Scientist: What is the target, and where is its site?

Colleague: It is Killer protein, possibly just one domain of it. The site combines its N-terminal stretch with nearby helices and strand residues. The binder is a nanobody. All structures and outcomes here are predictions, with no measured affinities behind them.

Scientist: These are the sequences, numbered sequentially rather than by an antibody scheme.

Target: MAIVSFKHKGLKLFYTTGSTKAIRPDHVKKLRVILTALTSATTPDMLRAPAFKMHPLKGELTGYYSIWVNGNWRVTFRFIGTDVELVDYQDYH

Starting nanobody: QVQLVESGGGLVQAGGSLRLSCAASGFTEPPYEMAWYRQAPGKEREWVAAIFLGLGVTRYADSVKGRFTISRDNAKNTVYLQMNSLKPEDTAVYYCNVKVITDGGRTEEYWGQGTQVTVSA

Modelled complex:
Amino acid sequence: MAIVSFKHKGLKLFYTTGSTKAIRPDHVKKLRVILTALTSATTPDMLRAPAFKMHPLKGELTGYYSIWVNGNWRVTFRFIGTDVELVDYQDYH
Amino acid sequence: QVQLVESGGGLVQAGGSLRLSCAASGFTEPPYEMAWYRQAPGKEREWVAAIFLGLGVTRYADSVKGRFTISRDNAKNTVYLQMNSLKPEDTAVYYCNVKVITDGGRTEEYWGQGTQVTVSA
Repeated sequence: MAIVSFKHKGLKLFYTTGSTKAIRPDHVKKLRVILTALTSATTPDMLRAPAFKMHPLKGELTGYYSIWVNGNWRVTFRFIGTDVELVDYQDYH
Repeated sequence: QVQLVESGGGLVQAGGSLRLSCAASGFTEPPYEMAWYRQAPGKEREWVAAIFLGLGVTRYADSVKGRFTISRDNAKNTVYLQMNSLKPEDTAVYYCNVKVITDGGRTEEYWGQGTQVTVSA
């Protein structure tokens, strides 16, 4: 179980080095909690914390999940086996 | 070239302690995870502990929780595994594992050659 790839370069930098240069300051605490949970999750059920508001996505992103960060911001990802891949961090306006 | 050098293995009586070290060098991208795995004769390699360098989080397998501690020395680019209250079932070759994410967004893994830990009854 691990995060094996990112779509968002700033989130990758935060995950790998702890640098918050490309992360909104008011998201840092929540993103650390989300990423920590993603490092050990092997199934979606392990991510059902109420504060995450996790739900599956539809359409072109069928197979992906969304976790709420703050406001309209989301972390999206999918499982590949027991690992998490293609982690992204976007403003969903 | 990436090099991982494990040390600190040896023979110890049950209840004893050992400290393993993994010195990592030659990386062009900073590692994001350093971990210990072990493999006993005739068994599959199993995960033991990990440290996530950017998050500052450590994880342990249930079988070693409370007995083993993973830690890091940033100045020496070295990871340690402090093993206390050792049991005969901890006997294995212990491997250091390092993960990086490349510019292309893919994970690459590197393995050390291993260090033998033998715990006698």

Each round mutates the template, the best design so far. What does F52M/G54Y/R106L do?

Colleague: In the binder's CDR2, F52 rests on target T39, while G54 skims target F14 through G18 and R32. R106 in CDR3 grazes target V4. The variant ranks far worse. It has no reliable pose, so contacts cannot single out a culprit.

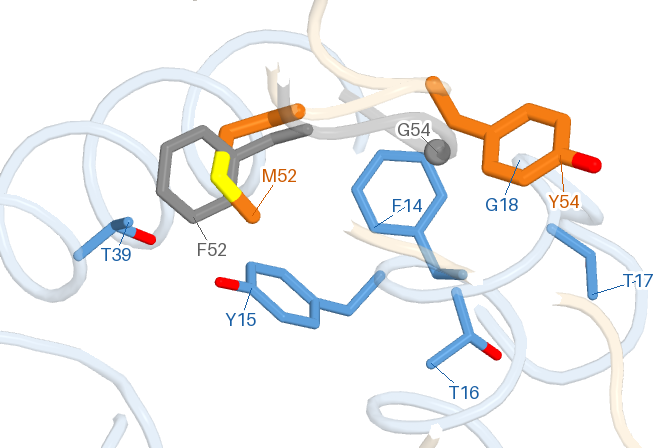
G54Y and F52M near target F14 to G18 and T39, with old side chains gray, new ones orange and target residues blue. These views use one predicted model apiece and draw its polar contacts as dashes; the text follows the consensus of the predictions, so the two can differ.

Scientist: And R106K/T107E?

Colleague: Beside the lightly engaged R106, binder T107 lies against target V4 and hydrogen-bonds to its backbone. The predicted loss is large. No dependable pose emerges, though a charged glutamate may suit that backbone contact poorly.

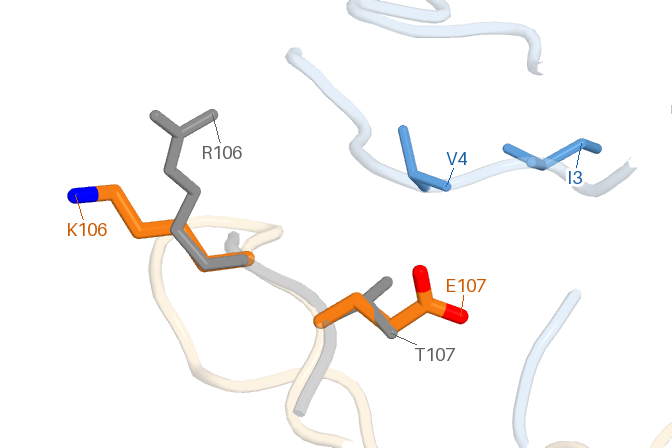
T107E and R106K near target I3 and V4, with the variant overlaid on the earlier pose.

Scientist: What about P30L/Y32W/F52V?

Colleague: In CDR1, P30 brushes target T17, and Y32 hydrogen-bonds to the target's I3 backbone while leaning on Y15 and T16. Binder F52 meets target T39. This ranks worse. Its placement is uncertain, but losing the tyrosine hydroxyl could contribute.

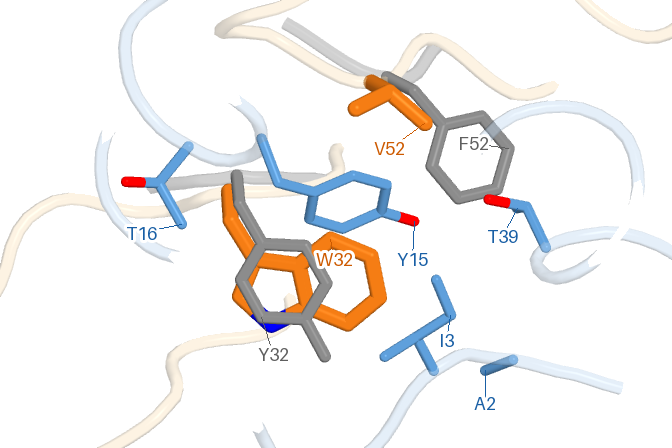
Y32W and F52V near target I3, Y15, T16 and T39.

Scientist: What does G54K do alone?

Colleague: That glycine sits just off the target's F14 to G18 stretch. The result is a large predicted loss. With no trustworthy pose, I can only infer that a side chain crowds the target or strains a turn that needs glycine.

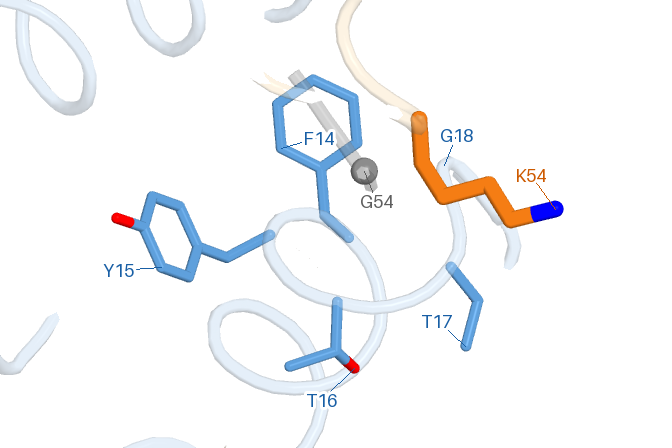
G54K beside target F14 to G18.

Scientist: How does E33Y/F52A/T107S fare?

Colleague: E33 in CDR1 hardly reaches target A2, F52 contacts target T39, and T107 holds target V4. The variant ranks far better and becomes the template. Y33 hydrogen-bonds to the target's M1 backbone and covers A2, A52 meets target Y15, and S107 pairs backbone to backbone with V4. Binder W47, L55 and K99 gain contacts with target M1, F14 and A2, respectively. The smaller side chains may let the N-terminus nestle in, but this round cannot divide the credit.

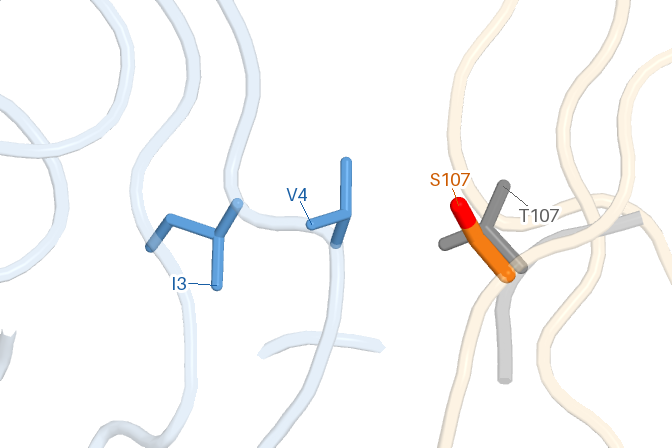
T107S beside target I3 and V4.

Scientist: What if S107T restores the threonine?

Colleague: Binder S107 has that backbone pairing with target V4. Reverting ranks far worse. T107 still touches V4 and bonds to its backbone, but the pairing disappears, along with a salt bridge from binder R106 to target E85. Serine itself therefore matters here, probably because threonine's extra methyl hinders close approach.

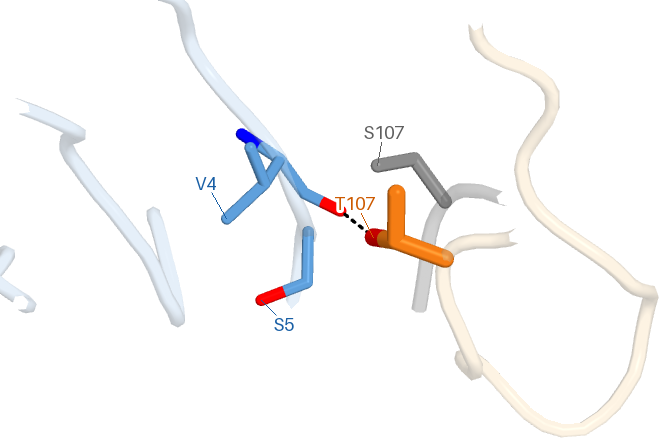
S107T beside target V4 and S5.

Scientist: And V57T in CDR2?

Colleague: Binder V57 lies against T36 on a target helix. This gives a predicted gain and is carried forward. T57 keeps that contact, hydrogen-bonds to T36 and reaches target R32. Binder Y33 picks up target T39, while L55 leaves target L35. Threonine likely works by adding a hydroxyl to a valine-like shape on a polar surface.

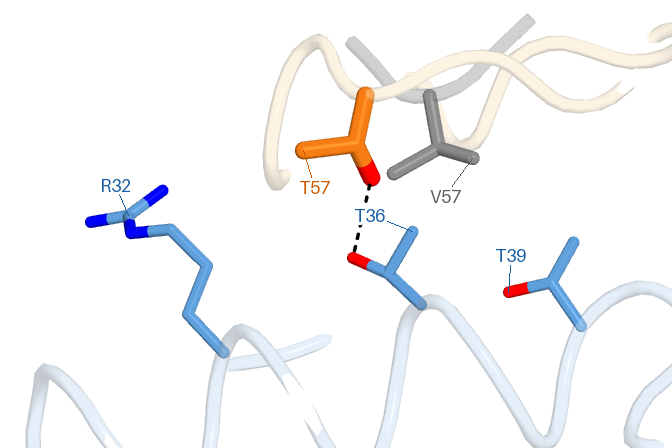
V57T near target R32, T36 and T39.

Scientist: What happens with T57Q?

Colleague: Binder T57 touches target R32 and bonds to T36. The mutation brings a large predicted loss. Q57 bonds to the target's T36 backbone and S40 and reaches T39, and CDR3 gains contacts with F6. However, binder Y33 loses T39, and framework residues Y37 and W47 lose their M1 bond and S40 contact. The longer side chain seems to shift the whole nanobody.

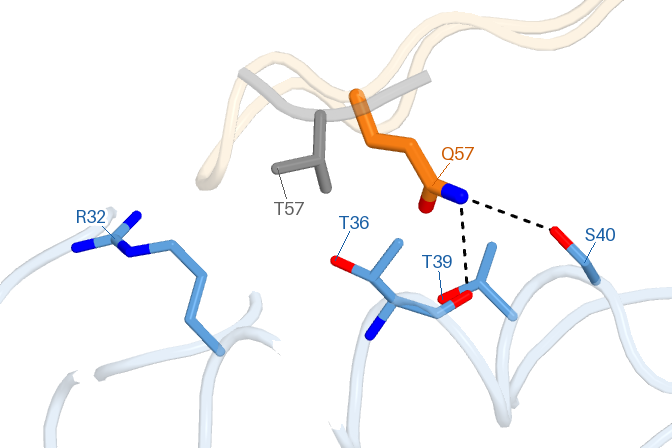
T57Q near target R32, T36, T39 and S40.

Scientist: Next is G54V/D103Y.

Colleague: Binder G54 skims target Y15 through G18, and D103 in CDR3 forms a salt bridge with target K12. The pair ranks far worse. V54 presses on target Y15 to T17, Y103 only grazes K9 and K12, and the same Y33, Y37 and W47 contacts vanish. Crowding, the lost charge pair or both could be responsible.

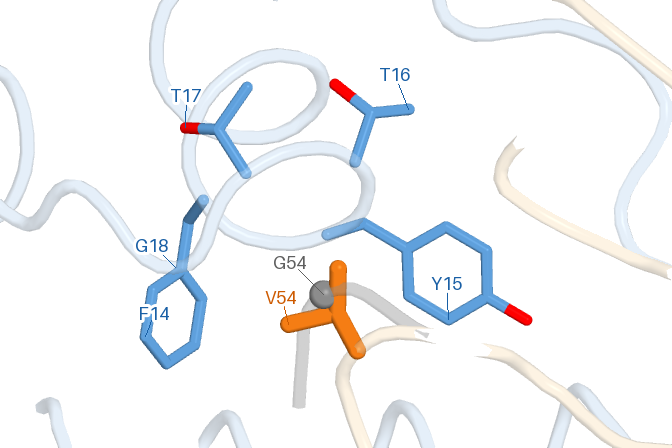
G54V beside target F14 to G18.

Scientist: What about V100T?

Colleague: This CDR3 valine has no lasting contact with the target. The ranking is essentially unchanged, so the template stays. T100 makes no stable contact either, and binder R106 slips off target V4, apparently at little cost.

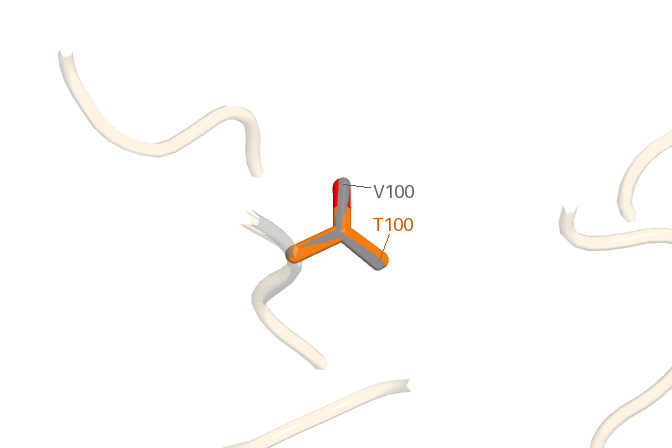
V100T, with no target residue close enough to draw.

Scientist: And D103S/G104Y/G105A?

Colleague: Binder D103 pairs with target K12, G104 grazes that lysine, and G105 brushes target V4 and S5. There is a large predicted loss. The pose is unresolved, but removing the charge and both flexible glycines may unsettle the CDR3 tip.

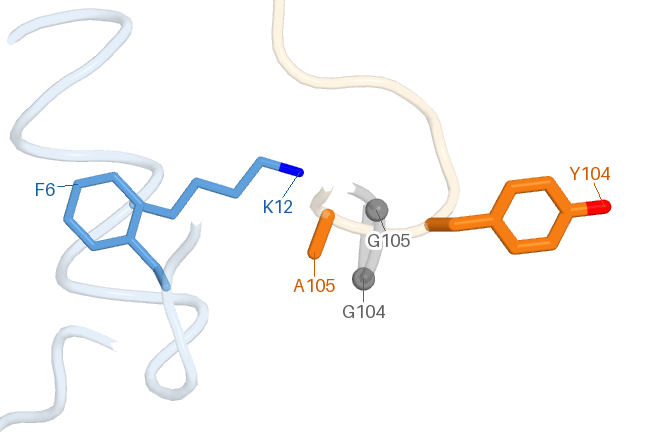
G104Y and G105A near target F6 and K12.

Scientist: How about K99R/V100T?

Colleague: In CDR3, K99 rests against target A2, while V100 has no steady partner. This ranks better, and both mutations enter the template. R99 still contacts A2, T100 stays unengaged, and binder R59 and R106 lose contact with target T39 and V4. Since V100T alone is neutral, arginine is the likely source, though the contacts do not explain why.

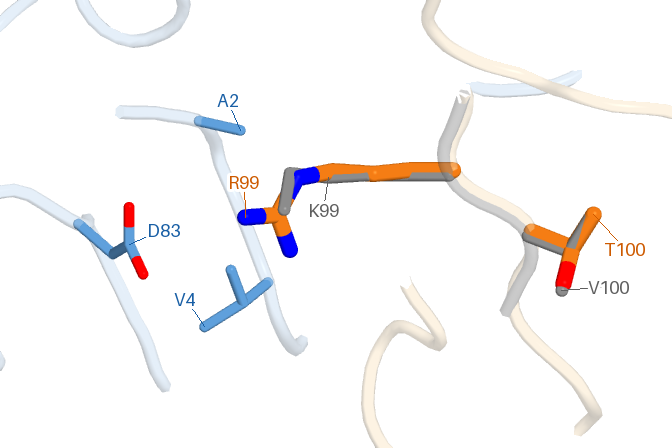
K99R and V100T near target A2, V4 and D83.

Scientist: What does Y33S/A52E/D103A do?

Colleague: Binder Y33 engages target M1, A2 and T39, A52 touches target Y15, and D103 pairs with target K12. The design ranks far worse. S33 loses steady contact, E52 bonds to Y15 and meets T39, and A103 has only a backbone hydrogen bond with K12. The framework's Y37 bond also goes. The new bonds probably cannot replace the N-terminal grip and salt bridge.

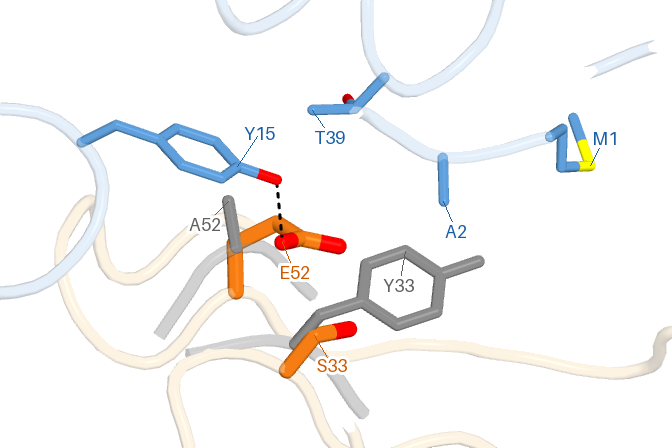
Y33S and A52E near target M1, A2, Y15 and T39.

Scientist: And G54Y/R99K/S107T?

Colleague: Binder G54 borders target Y15 to G18, R99 touches target A2, and S107 pairs with target V4. Together they produce a large predicted loss. Y54 lies on target T17 and G18 and K99 keeps A2, but T107 gives up the backbone pairing, and framework contacts drop away. S107T is costly alone, so the tyrosine's share is unclear.

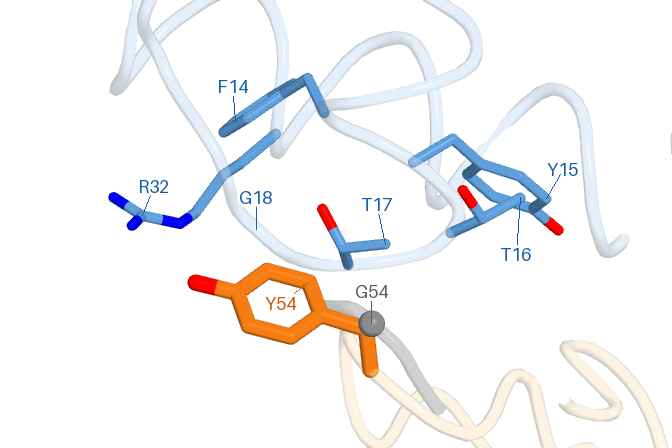
G54Y near target F14 to G18 and R32.

Scientist: What about Y33V/R99S/I101Y?

Colleague: Binder Y33 and R99 both contact target A2, Y33 also holds M1 and T39, and I101 in CDR3 leans on target K12. This ranks far worse. Y101 bonds to the target's I3 backbone and spreads over V4, F6, K12 and T16, but V33 and S99 largely disengage. Binder Y37, A52 and T102 also lose their holds on target M1, Y15 and K12. The added contacts seemingly cannot offset a loosened N-terminus.

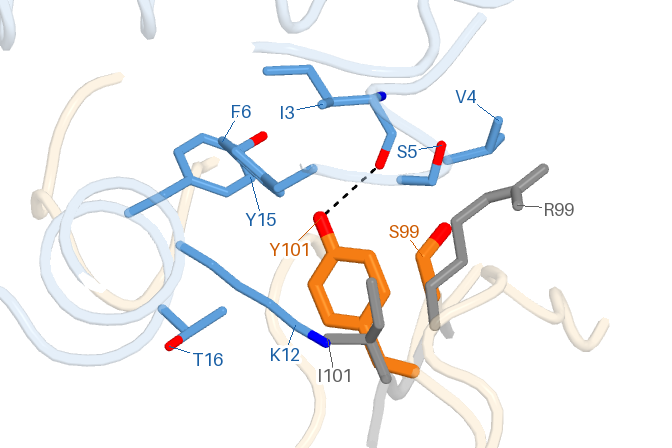
I101Y and R99S near target I3 to F6, K12, Y15 and T16.

Scientist: And Y33Q?

Colleague: Binder Y33 bonds to the target's M1 backbone and lies against A2 and T39. The variant ranks about level, leaving the template in place. Q33 keeps the hydrogen bond without the other contacts, suggesting that reaching M1 matters more than having a ring.

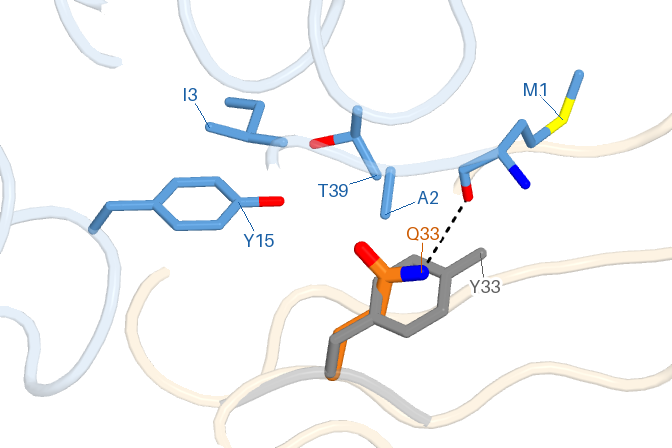
Y33Q near target M1, A2 and T39.

Scientist: Which design is best overall?

Colleague: The one carrying E33Y/F52A/V57T/K99R/V100T/T107S. It ranks far better than the start and has a confidently predicted interface.

Final nanobody: QVQLVESGGGLVQAGGSLRLSCAASGFTEPPYYMAWYRQAPGKEREWVAAIALGLGTTRYADSVKGRFTISRDNAKNTVYLQMNSLKPEDTAVYYCNVRTITDGGRSEEYWGQGTQVTVSA

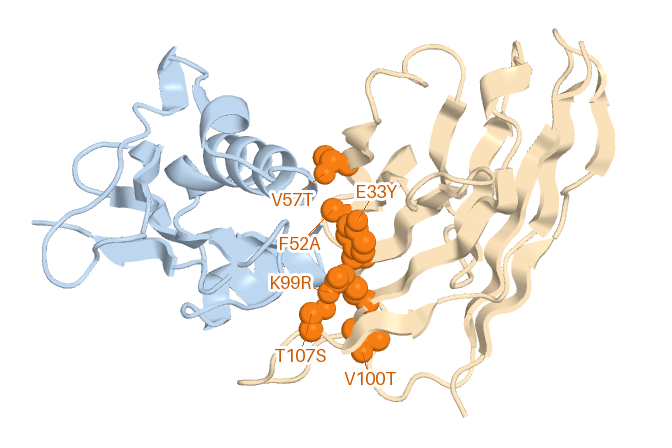
The final complex, with the target pale blue, the binder pale orange and side chains that differ from the start as orange spheres.

Scientist: So what does this target want from a binder?

Colleague: The predictions favor holding its N-terminal backbone: tyrosine or glutamine at binder position 33 and framework Y37 for M1, Y32 for I3, and serine at 107 for V4. They also favor arginine at 99, beside target A2, and a compact, polar threonine at 57 against target T36.

The best model also has binder A52 and L55 against target Y15, W47 and R59 at target S40, and salt bridges from binder D103 to target K12 and binder R106 to target E85. None of these is tested alone.

The predictions argue against replacing binder G54, putting glutamine at 57 or returning to threonine at 107. Short side chains at 33 and loss of the acid at 103 also look unfavorable, though only combined mutations support that. Above all, avoid adding contacts that displace the framework from the target's N-terminus.